# Side-chain swaps in a minibinder against Replication factor A protein 3

The target was Replication factor A protein 3 from Pucciniomycotina.

Target sequence: MERPTPRVNSARLQDHIGKTVRLIGKVISLEGESALLETSDSGQVTVKLSRTSNFADVYVEVIGRVSEDLSITELASINMGDKIDMDLVEKTVELTHRHPDIFPSSE

Starting binder sequence: QSEERLNRMFNVMREYLKKLGLDLEFLDELRELFRSGGPAFFSTFIEAYHNIRKLMKKKGISPDDFDFV

The predicted pose of the binder on its target:
């Protein structure tokens, strides 16, 4: 049985502490061991980068574990290019949470 | 071409949801996201397709019987 990786925005992080999530964000800064991302609901999230991290594009998708401080510890990431409609990303996040029978959150 | 293929996949998903007894409103919402385009949509669309096929299989209904719609 595969564990789901729900899509989240900033507002949903506190409901997913300790869980693995999927988040698309715009890279605002990249500082050694961490990155700051702007989220689809215009928030910010700190991503604790893995040793194999390769944030190379303006937009990235991060799969990672949410910490108590609402940072995300990166498990994997995907470079998403430089042209992402973040309003579309936000609508997508909210659509998935409105349909938990299709997009389960892990319980 | 790719639009035609996506339309066929939407039609198949409609038949899946009917068989599962699930609300078809989800497809209207997903179609609106498709019209906007973008990589985030494609990933979500594929995830939905995969999960709905898993639900079909869990109910003992072969999704492959509907792939020709």
């Amino acid at each position: 049985m595969e564990r789901p990786t729900p899509r989240v925005n900033s507002a949903r992080l506190q409901d997913h502490i300790g869980k693995t999530v999927r988040l698309i964000g715009k890279v605002i800064s990249l500082e050694g061991e961490s990155a700051l991302l702007e989220t689809s609901d215009s928030g910010q999230v700190t991503v604790k980068l893995s040793r194999t991290s390769n944030f190379a594009d303006v937009y990235v998708e991060v799969i990672g574990r949410v910490s108590e401080d609402l940072s995300i510890t990166e498990l994997a990431s995907i470079n998403m290019g430089d042209k992402i409609d973040m309003d579309l990303v936000e609508k997508t996040v909210e659509l998935t949470h409105r349909h938990p029978d299709i997009f389960p959150s892990s319980e | 071409q790719s639009e035609e293929r996506l339309n066929r996949m939407f039609n198949v998903m409609r038949e899946y949801l009917k068989k599962l007894g699930l609300d078809l409103e989800f497809l209207d919402e997903l179609r609106e996201l498709f019209r906007s385009g973008g990589p985030a949509f494609f990933s979500t669309f594929i995830e939905a397709y995969h999960n709905i096929r898993k639900l079909m299989k869990k109910k003992g209904i072969s999704p492959d019987d509907f792939d020709f719609v």

All target–binder complexes were modelled, and the binding outcomes drawn from them are predictions rather than measurements.

## 1. F26Y + A40S

Relative to the starting binder, the first reference, F26Y + A40S was predicted to weaken binding greatly. In helix 2, binder F26 had rested against target L95, H99, I102 and F103, while binder loop residue A40 had grazed target I24, M80, V89 and T92. The variant could not be placed reliably. Both swaps added a hydroxyl near largely nonpolar surfaces, where burial may have been costly.

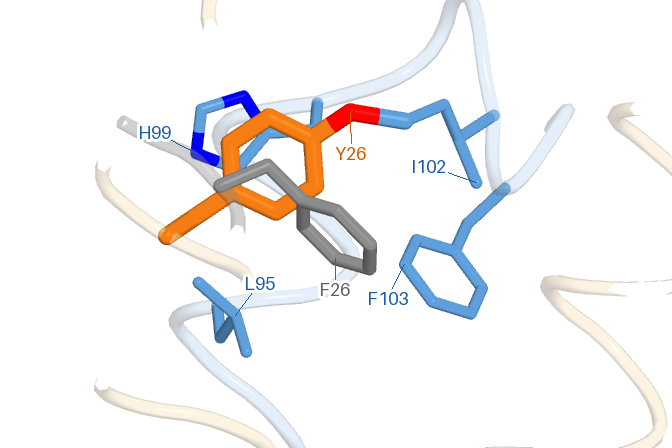
Binder F26Y, with the old side chain in gray, the new in orange, and target L95, H99, I102 and F103 in blue. The close-ups each come from a single predicted structure, whose polar contacts are dashed; the description keeps to bonds found in a majority of the models.

## 2. T44V + Y49A

T44V + Y49A, both in helix 3, was predicted to be tolerated, and the reference stayed unchanged. Binder T44 had hydrogen-bonded to target R7 and packed against target T92 and F103. The similarly shaped valine lost the bond but still touched these residues, suggesting that the hydroxyl was dispensable. Binder position 49 had no persistent contact in either form.

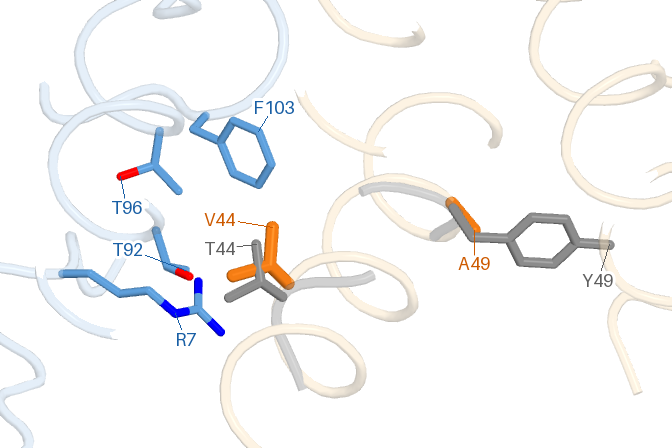
Binder T44V + Y49A with target R7, T92, T96 and F103.

## 3. F41Y + I52Q + K54S

The modelled interface deteriorated with F41Y + I52Q + K54S in helix 3. Binder Y41 met target L88 more fully than phenylalanine had, but I52Q removed nonpolar packing against target I102, and K54S removed a salt bridge to target E2. These losses probably outweighed the added contact.

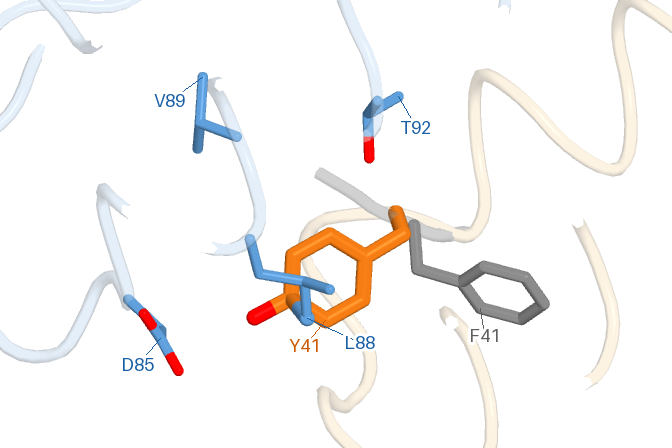
Binder F41Y with target D85, L88, V89 and T92.

## 4. F26Y + L30V

The predicted effect of F26Y + L30V was strongly negative. Binder F26 and L30, a turn apart on helix 2, had both leaned on target L95, and no dependable binding position emerged without them. The recurrence of F26Y cast suspicion on the tyrosine, although it had not been tested alone.

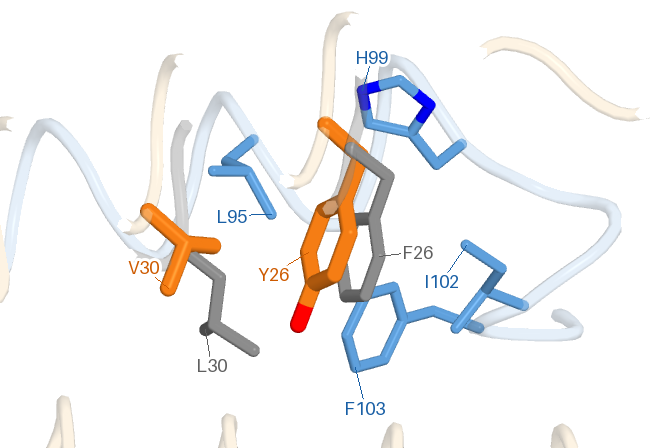
Binder F26Y + L30V with target L95, H99, I102 and F103.

## 5. F26L + N51D

F26L + N51D was predicted to be severely damaging, and the arrangement of the complex became uncertain. Leucine removed the aromatic ring at binder position 26. In helix 3, binder N51 had hydrogen-bonded to the backbone of target I102; aspartate lacks the amide donor and carries a negative charge, so either swap could have contributed.

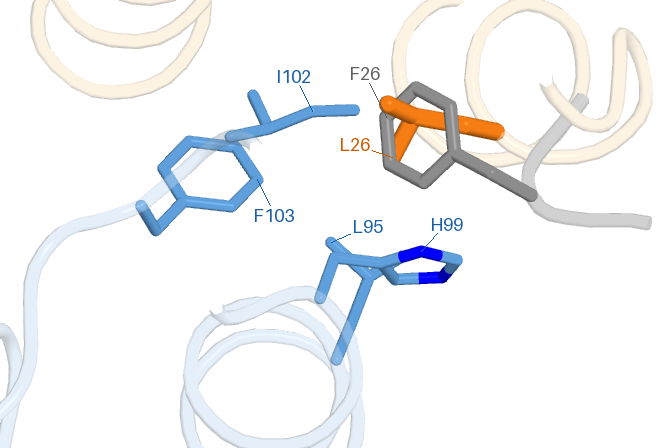
Binder F26L with target L95, H99, I102 and F103.

## 6. F26H + E29Q

With F26H + E29Q, the modelled interface deteriorated sharply, leaving no trustworthy new contacts. Binder E29 in helix 2 had packed against target L95, formed a salt bridge with target R98 and hydrogen-bonded to target H99. Glutamine removed its charge while histidine made binder position 26 more polar, plausibly disturbing neighbouring parts of one patch.

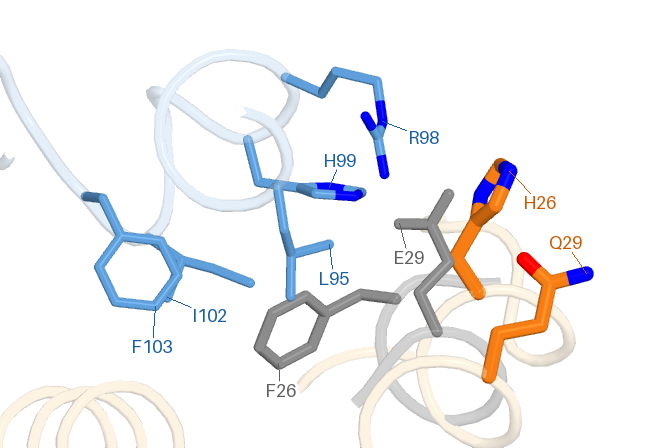
Binder F26H + E29Q, superimposed on the earlier pose, with target L95, R98, H99, I102 and F103.

## 7. L30G + I46M + D64E

L30G + I46M + D64E was predicted to strengthen binding and became the reference. Binder L30 had packed against target L95, which glycine only brushed. Binder positions 46, in helix 3, and 64, in a loop, made no lasting target contact before or after. The contacts did not explain the gain.

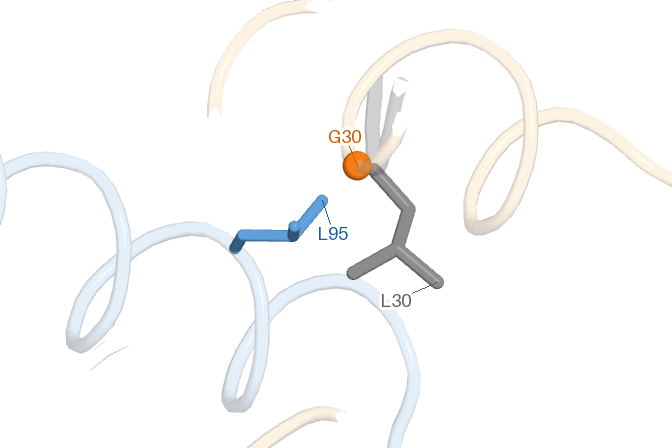
Binder L30G with target L95.

## 8. E47Q + I52T

E47Q + I52T had a negative predicted effect. Binder E47 in helix 3 had formed a salt bridge with target R7 and lain against target F103, whereas glutamine only skimmed target T5, R22 and F103. The smaller, more polar binder T52 retained little contact with target I102. Lost charge pairing, looser packing or both may have been responsible.

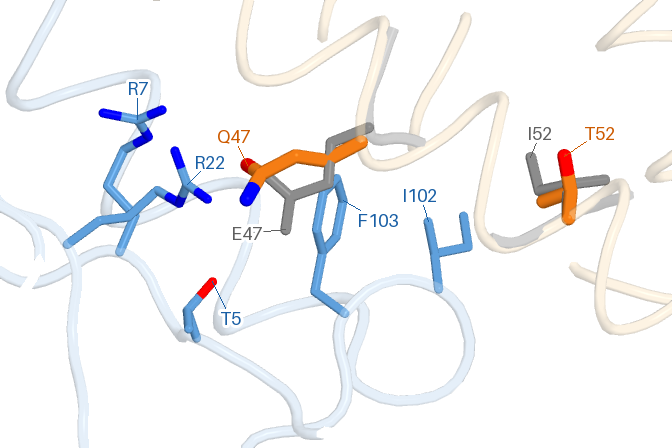
Binder E47Q + I52T with target T5, R7, R22, I102 and F103.

## 9. N11R + A40V

The modelled interface improved with N11R + A40V, and both swaps were carried forward. Binder V40 packed against target I24, which alanine had scarcely reached, while binder position 11 in helix 1 remained without a regular partner. A better nonpolar fit may have helped, although the swaps were not separated. The gain came despite loss of the salt bridge between binder E47 and target R7.

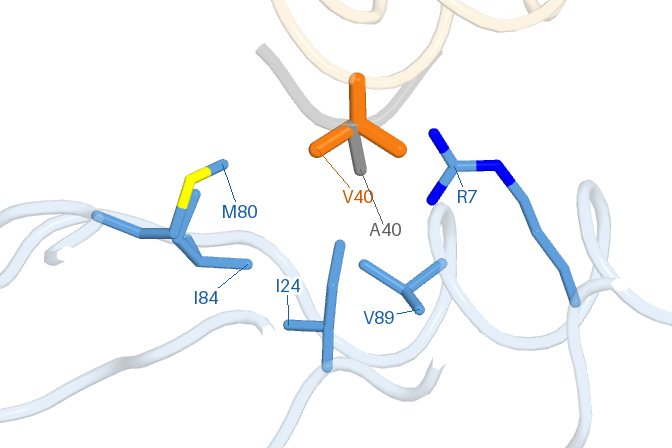
Binder A40V with target R7, I24, M80, I84 and V89.

## 10. L22K + V40F + F41Y

L22K + V40F + F41Y was predicted to weaken binding substantially, even though contacts were added. Binder loop residue K22 gained a salt bridge to target D101, and binder F40 reached target R7, V89 and T92 as well as I24. Elsewhere, binder L33 met target L88 and binder E47 paired with target R22. However, F41Y abolished the packing that binder F41 made against target T92 in the reference. That loss or crowding at position 40 might account for the result.

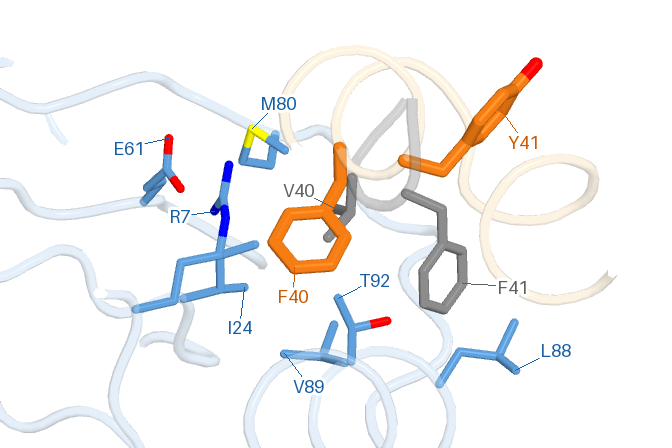
Binder V40F + F41Y with target R7, I24, E61, M80, L88, V89 and T92.

## 11. F26L + L55Y

For F26L + L55Y, the predicted effect was strongly negative. Binder L26 kept the same target partners as phenylalanine, L55Y in helix 3 removed only a marginal contact with target D101, and binder E47 gained a salt bridge to target R22. These changes explained little, though leucine may have filled the site less well than a flat ring.

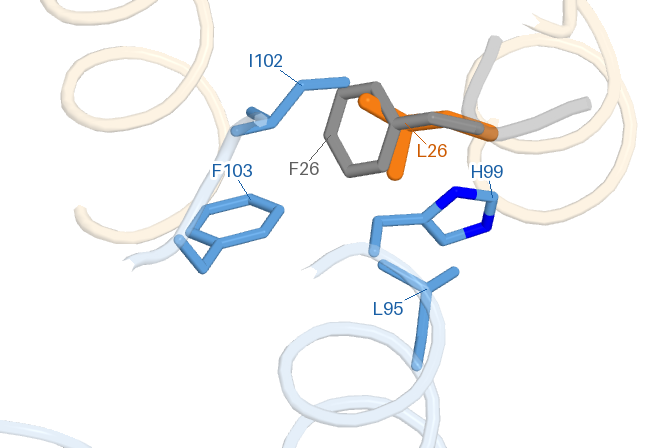
Binder F26L with target L95, H99, I102 and F103.

## 12. L22Y + F41L + K58Y

The modelled interface deteriorated after L22Y + F41L + K58Y. Binder position 22 still lay against target D101, and binder position 58 in helix 3 remained unengaged. F41L reduced the packing against target T92, and binder T44 lost its hydrogen bond to target R7. New contacts of binder L33 with target L88 and binder E47 with target R22 apparently did not compensate.

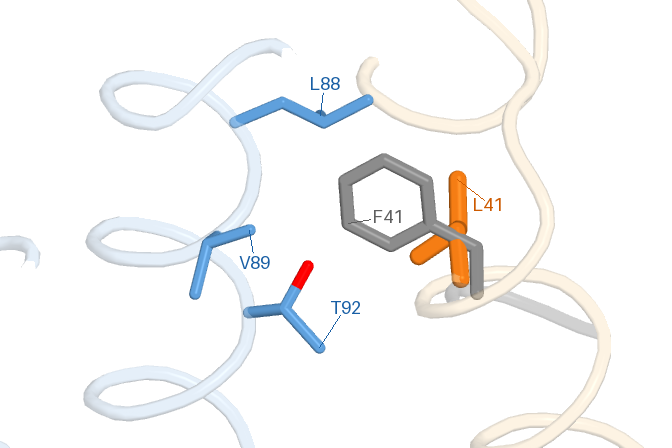
Binder F41L with target L88, V89 and T92.

## 13. F26R + G30I + K54I

F26R + G30I + K54I was predicted to be highly damaging and gave no reliable complex. In the reference, binder G30 and K54 had only lightly touched target L95 and E2, respectively. Replacing the well-packed binder F26 with a charged, flexible arginine therefore seemed the likeliest cause, though this remained an inference.

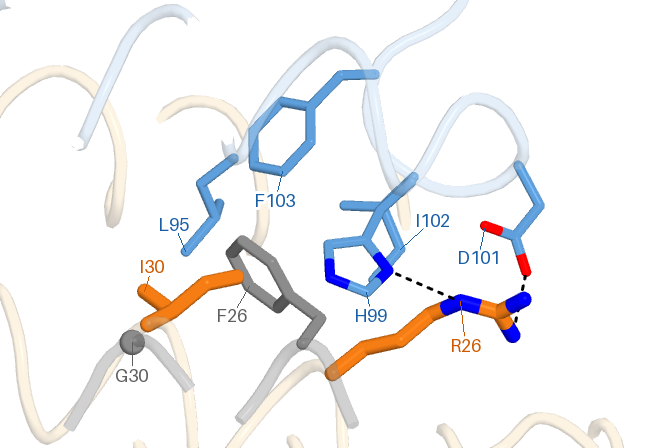
Binder F26R + G30I with target L95, H99, D101, I102 and F103.

## 14. L17A + T44V + M56L

L17A + T44V + M56L was predicted to weaken binding greatly. L17A in helix 1 removed a faint contact with target I102, while binder position 56 in helix 3 had no consistent partner either way. Binder V44 again packed against target R7, T92 and F103, and binder E47 regained its salt bridge to target R7. Because T44V had been tolerated in design 2, the other swaps were more suspect, perhaps through altered packing within the binder.

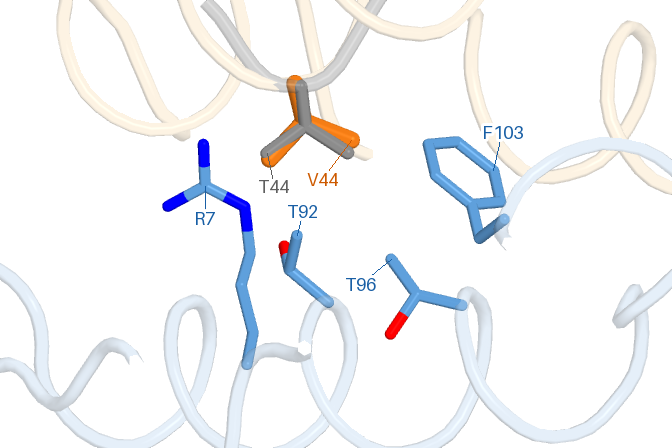
Binder T44V with target R7, T92, T96 and F103.

## 15. L17K + F26H + A48R

A large negative effect was predicted for L17K + F26H + A48R, whose position on the target could not be established. Binder A48 in helix 3 had sat against target F103, and binder L17 and F26 had both touched target I102. Charged or polar replacements probably suited this hydrophobic patch poorly, and arginine may also have been too large for alanine's place.

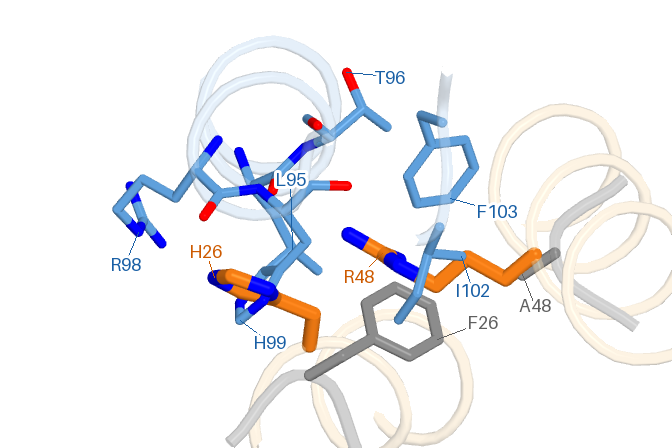
Binder F26H + A48R, superimposed on the earlier pose, with target L95, T96, R98, H99, I102 and F103.

## 16. E25L + L33W + A48I

The modelled interface deteriorated severely with E25L + L33W + A48I, and no credible placement was found. In helix 2, binder E25 had grazed target H99 and binder L33 had packed against target K91. Tryptophan at binder position 33 and isoleucine at 48 both added bulk at existing contacts, so crowding was a possible explanation.

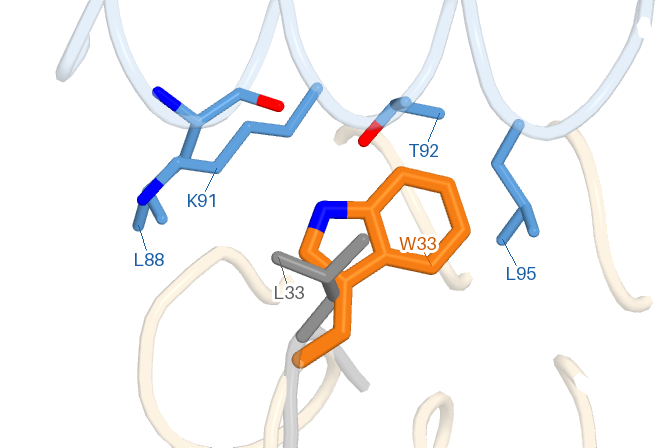
Binder L33W, superimposed on the earlier pose, with target L88, K91, T92 and L95.

## 17. L33K + I52L + K58E

L33K + I52L + K58E was predicted to be very damaging. L33K removed the contact with target K91, possibly through repulsion between lysines. Binder L52 scarcely reached target I102, and binder E58 only brushed target M1. Binder E47 left target F103 and paired with target R22, while binder L17 gained packing against target I102. Thinner nonpolar contact from helices 2 and 3 may have dominated.

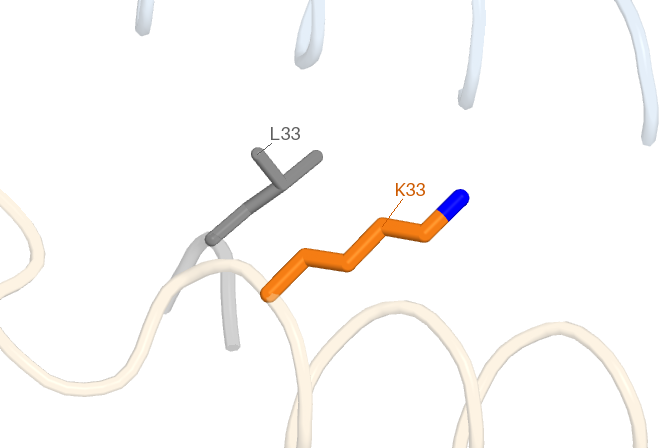
Binder L33K, with the old binder superimposed on the new pose and no target residue near enough to draw.

## 18. G30M + G38N + T44V

G30M + G38N + T44V was predicted to be advantageous and became the reference. Binder M30 restored packing against target L95. In the loop, where glycine had made no stable contact, binder N38 lay against target L88 and hydrogen-bonded to its backbone and to target T92. Binder V44 traded the hydrogen bond to target R7 for packing.

Binder E29 also gained packing against target H99, as did binder P39 against target I84 and L88, whereas binder L33 and V40 lost theirs against target K91 and I24, respectively. Given the neutral result of design 2, binder M30 and N38 were plausible contributors, but neither was isolated.

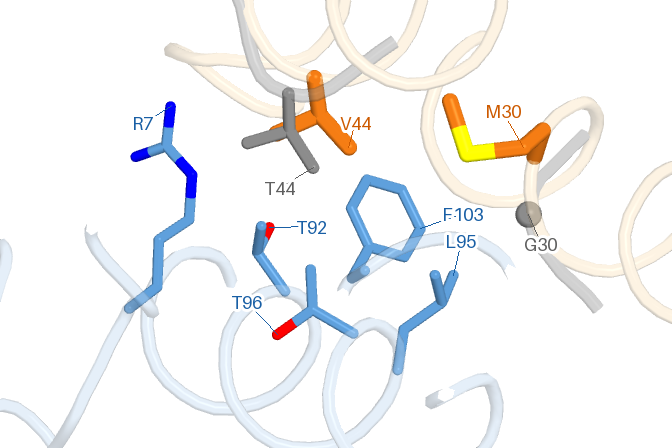
Binder G30M + T44V with target R7, T92, L95, T96 and F103.

## 19. E29I + H50K

E29I + H50K was predicted to weaken binding sharply. Binder I29 packed against target K91 and L95 but could not reproduce glutamate's salt bridge to target R98 or hydrogen bond to target H99. Binder position 50 in helix 3 had no sustained contact in either form. The binder shifted: its E32, V40 and F41 met target L88, M80 and V89, respectively, while its L22 left target D101 and its M30 and L33 left target L95. The glutamate's polar bonds may have held helix 2 in register.

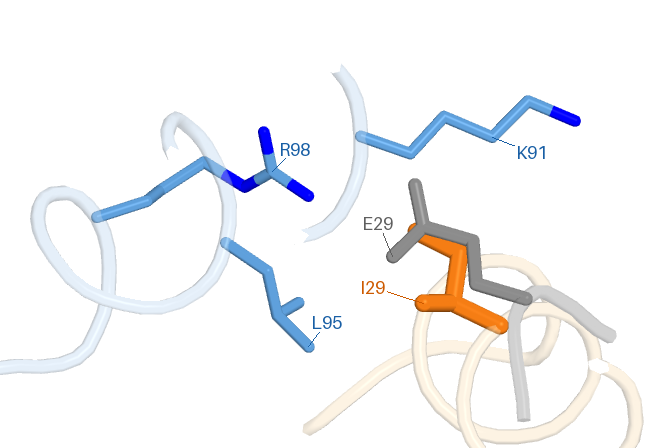
Binder E29I, with the old binder superimposed on the new pose, alongside target K91, L95 and R98.

## Final design and target preferences

Design 18 was the best overall and was predicted to bind far better than the starting binder, with a confidently modelled interface. It carried N11R + L30M + G38N + A40V + T44V + I46M + D64E.

Final binder sequence: QSEERLNRMFRVMREYLKKLGLDLEFLDEMRELFRSGNPVFFSVFMEAYHNIRKLMKKKGISPEDFDFV

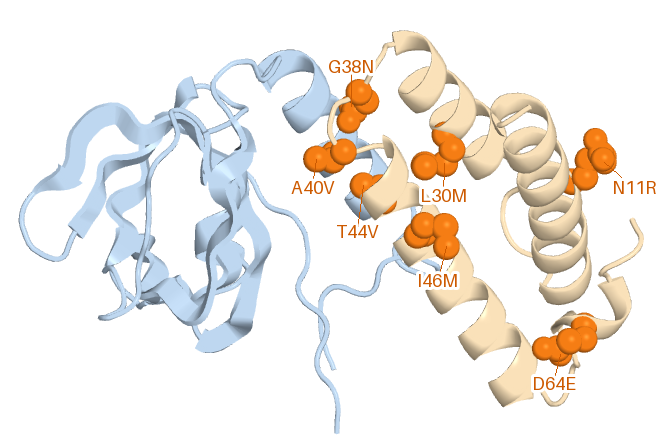
The whole final complex, with the target pale blue, the binder pale orange and side chains that differ from the start as orange spheres.

The predictions favored close nonpolar coverage of target L95, I102 and F103, supplied by phenylalanine at binder position 26, a small alanine at 48, isoleucine at 52 and leucine at 33. Binder position 44 accepted threonine or valine, and both glycine and methionine at 30 appeared in improved designs. In the loop, the favored binder combined a hydrogen-bonding N38 with nonpolar P39 and a moderately sized V40, facing target I84, L88 and T92.

Around this core, the favored design retained complementary polar groups: binder E29 for target R98 and H99, binder S43 and E47 for target R7, binder N51 for the backbone of target I102, and binder K54 for target E2.

The predictions argued most consistently against replacing binder F26, since every design that did so fared far worse. They also disfavored designs that removed the charge at binder position 29 or 47, enlarged 48, placed an aromatic ring at 40, or replaced binder L17, L33, F41 or I52. Because swaps were always combined, these preferences for individual positions remain inferences.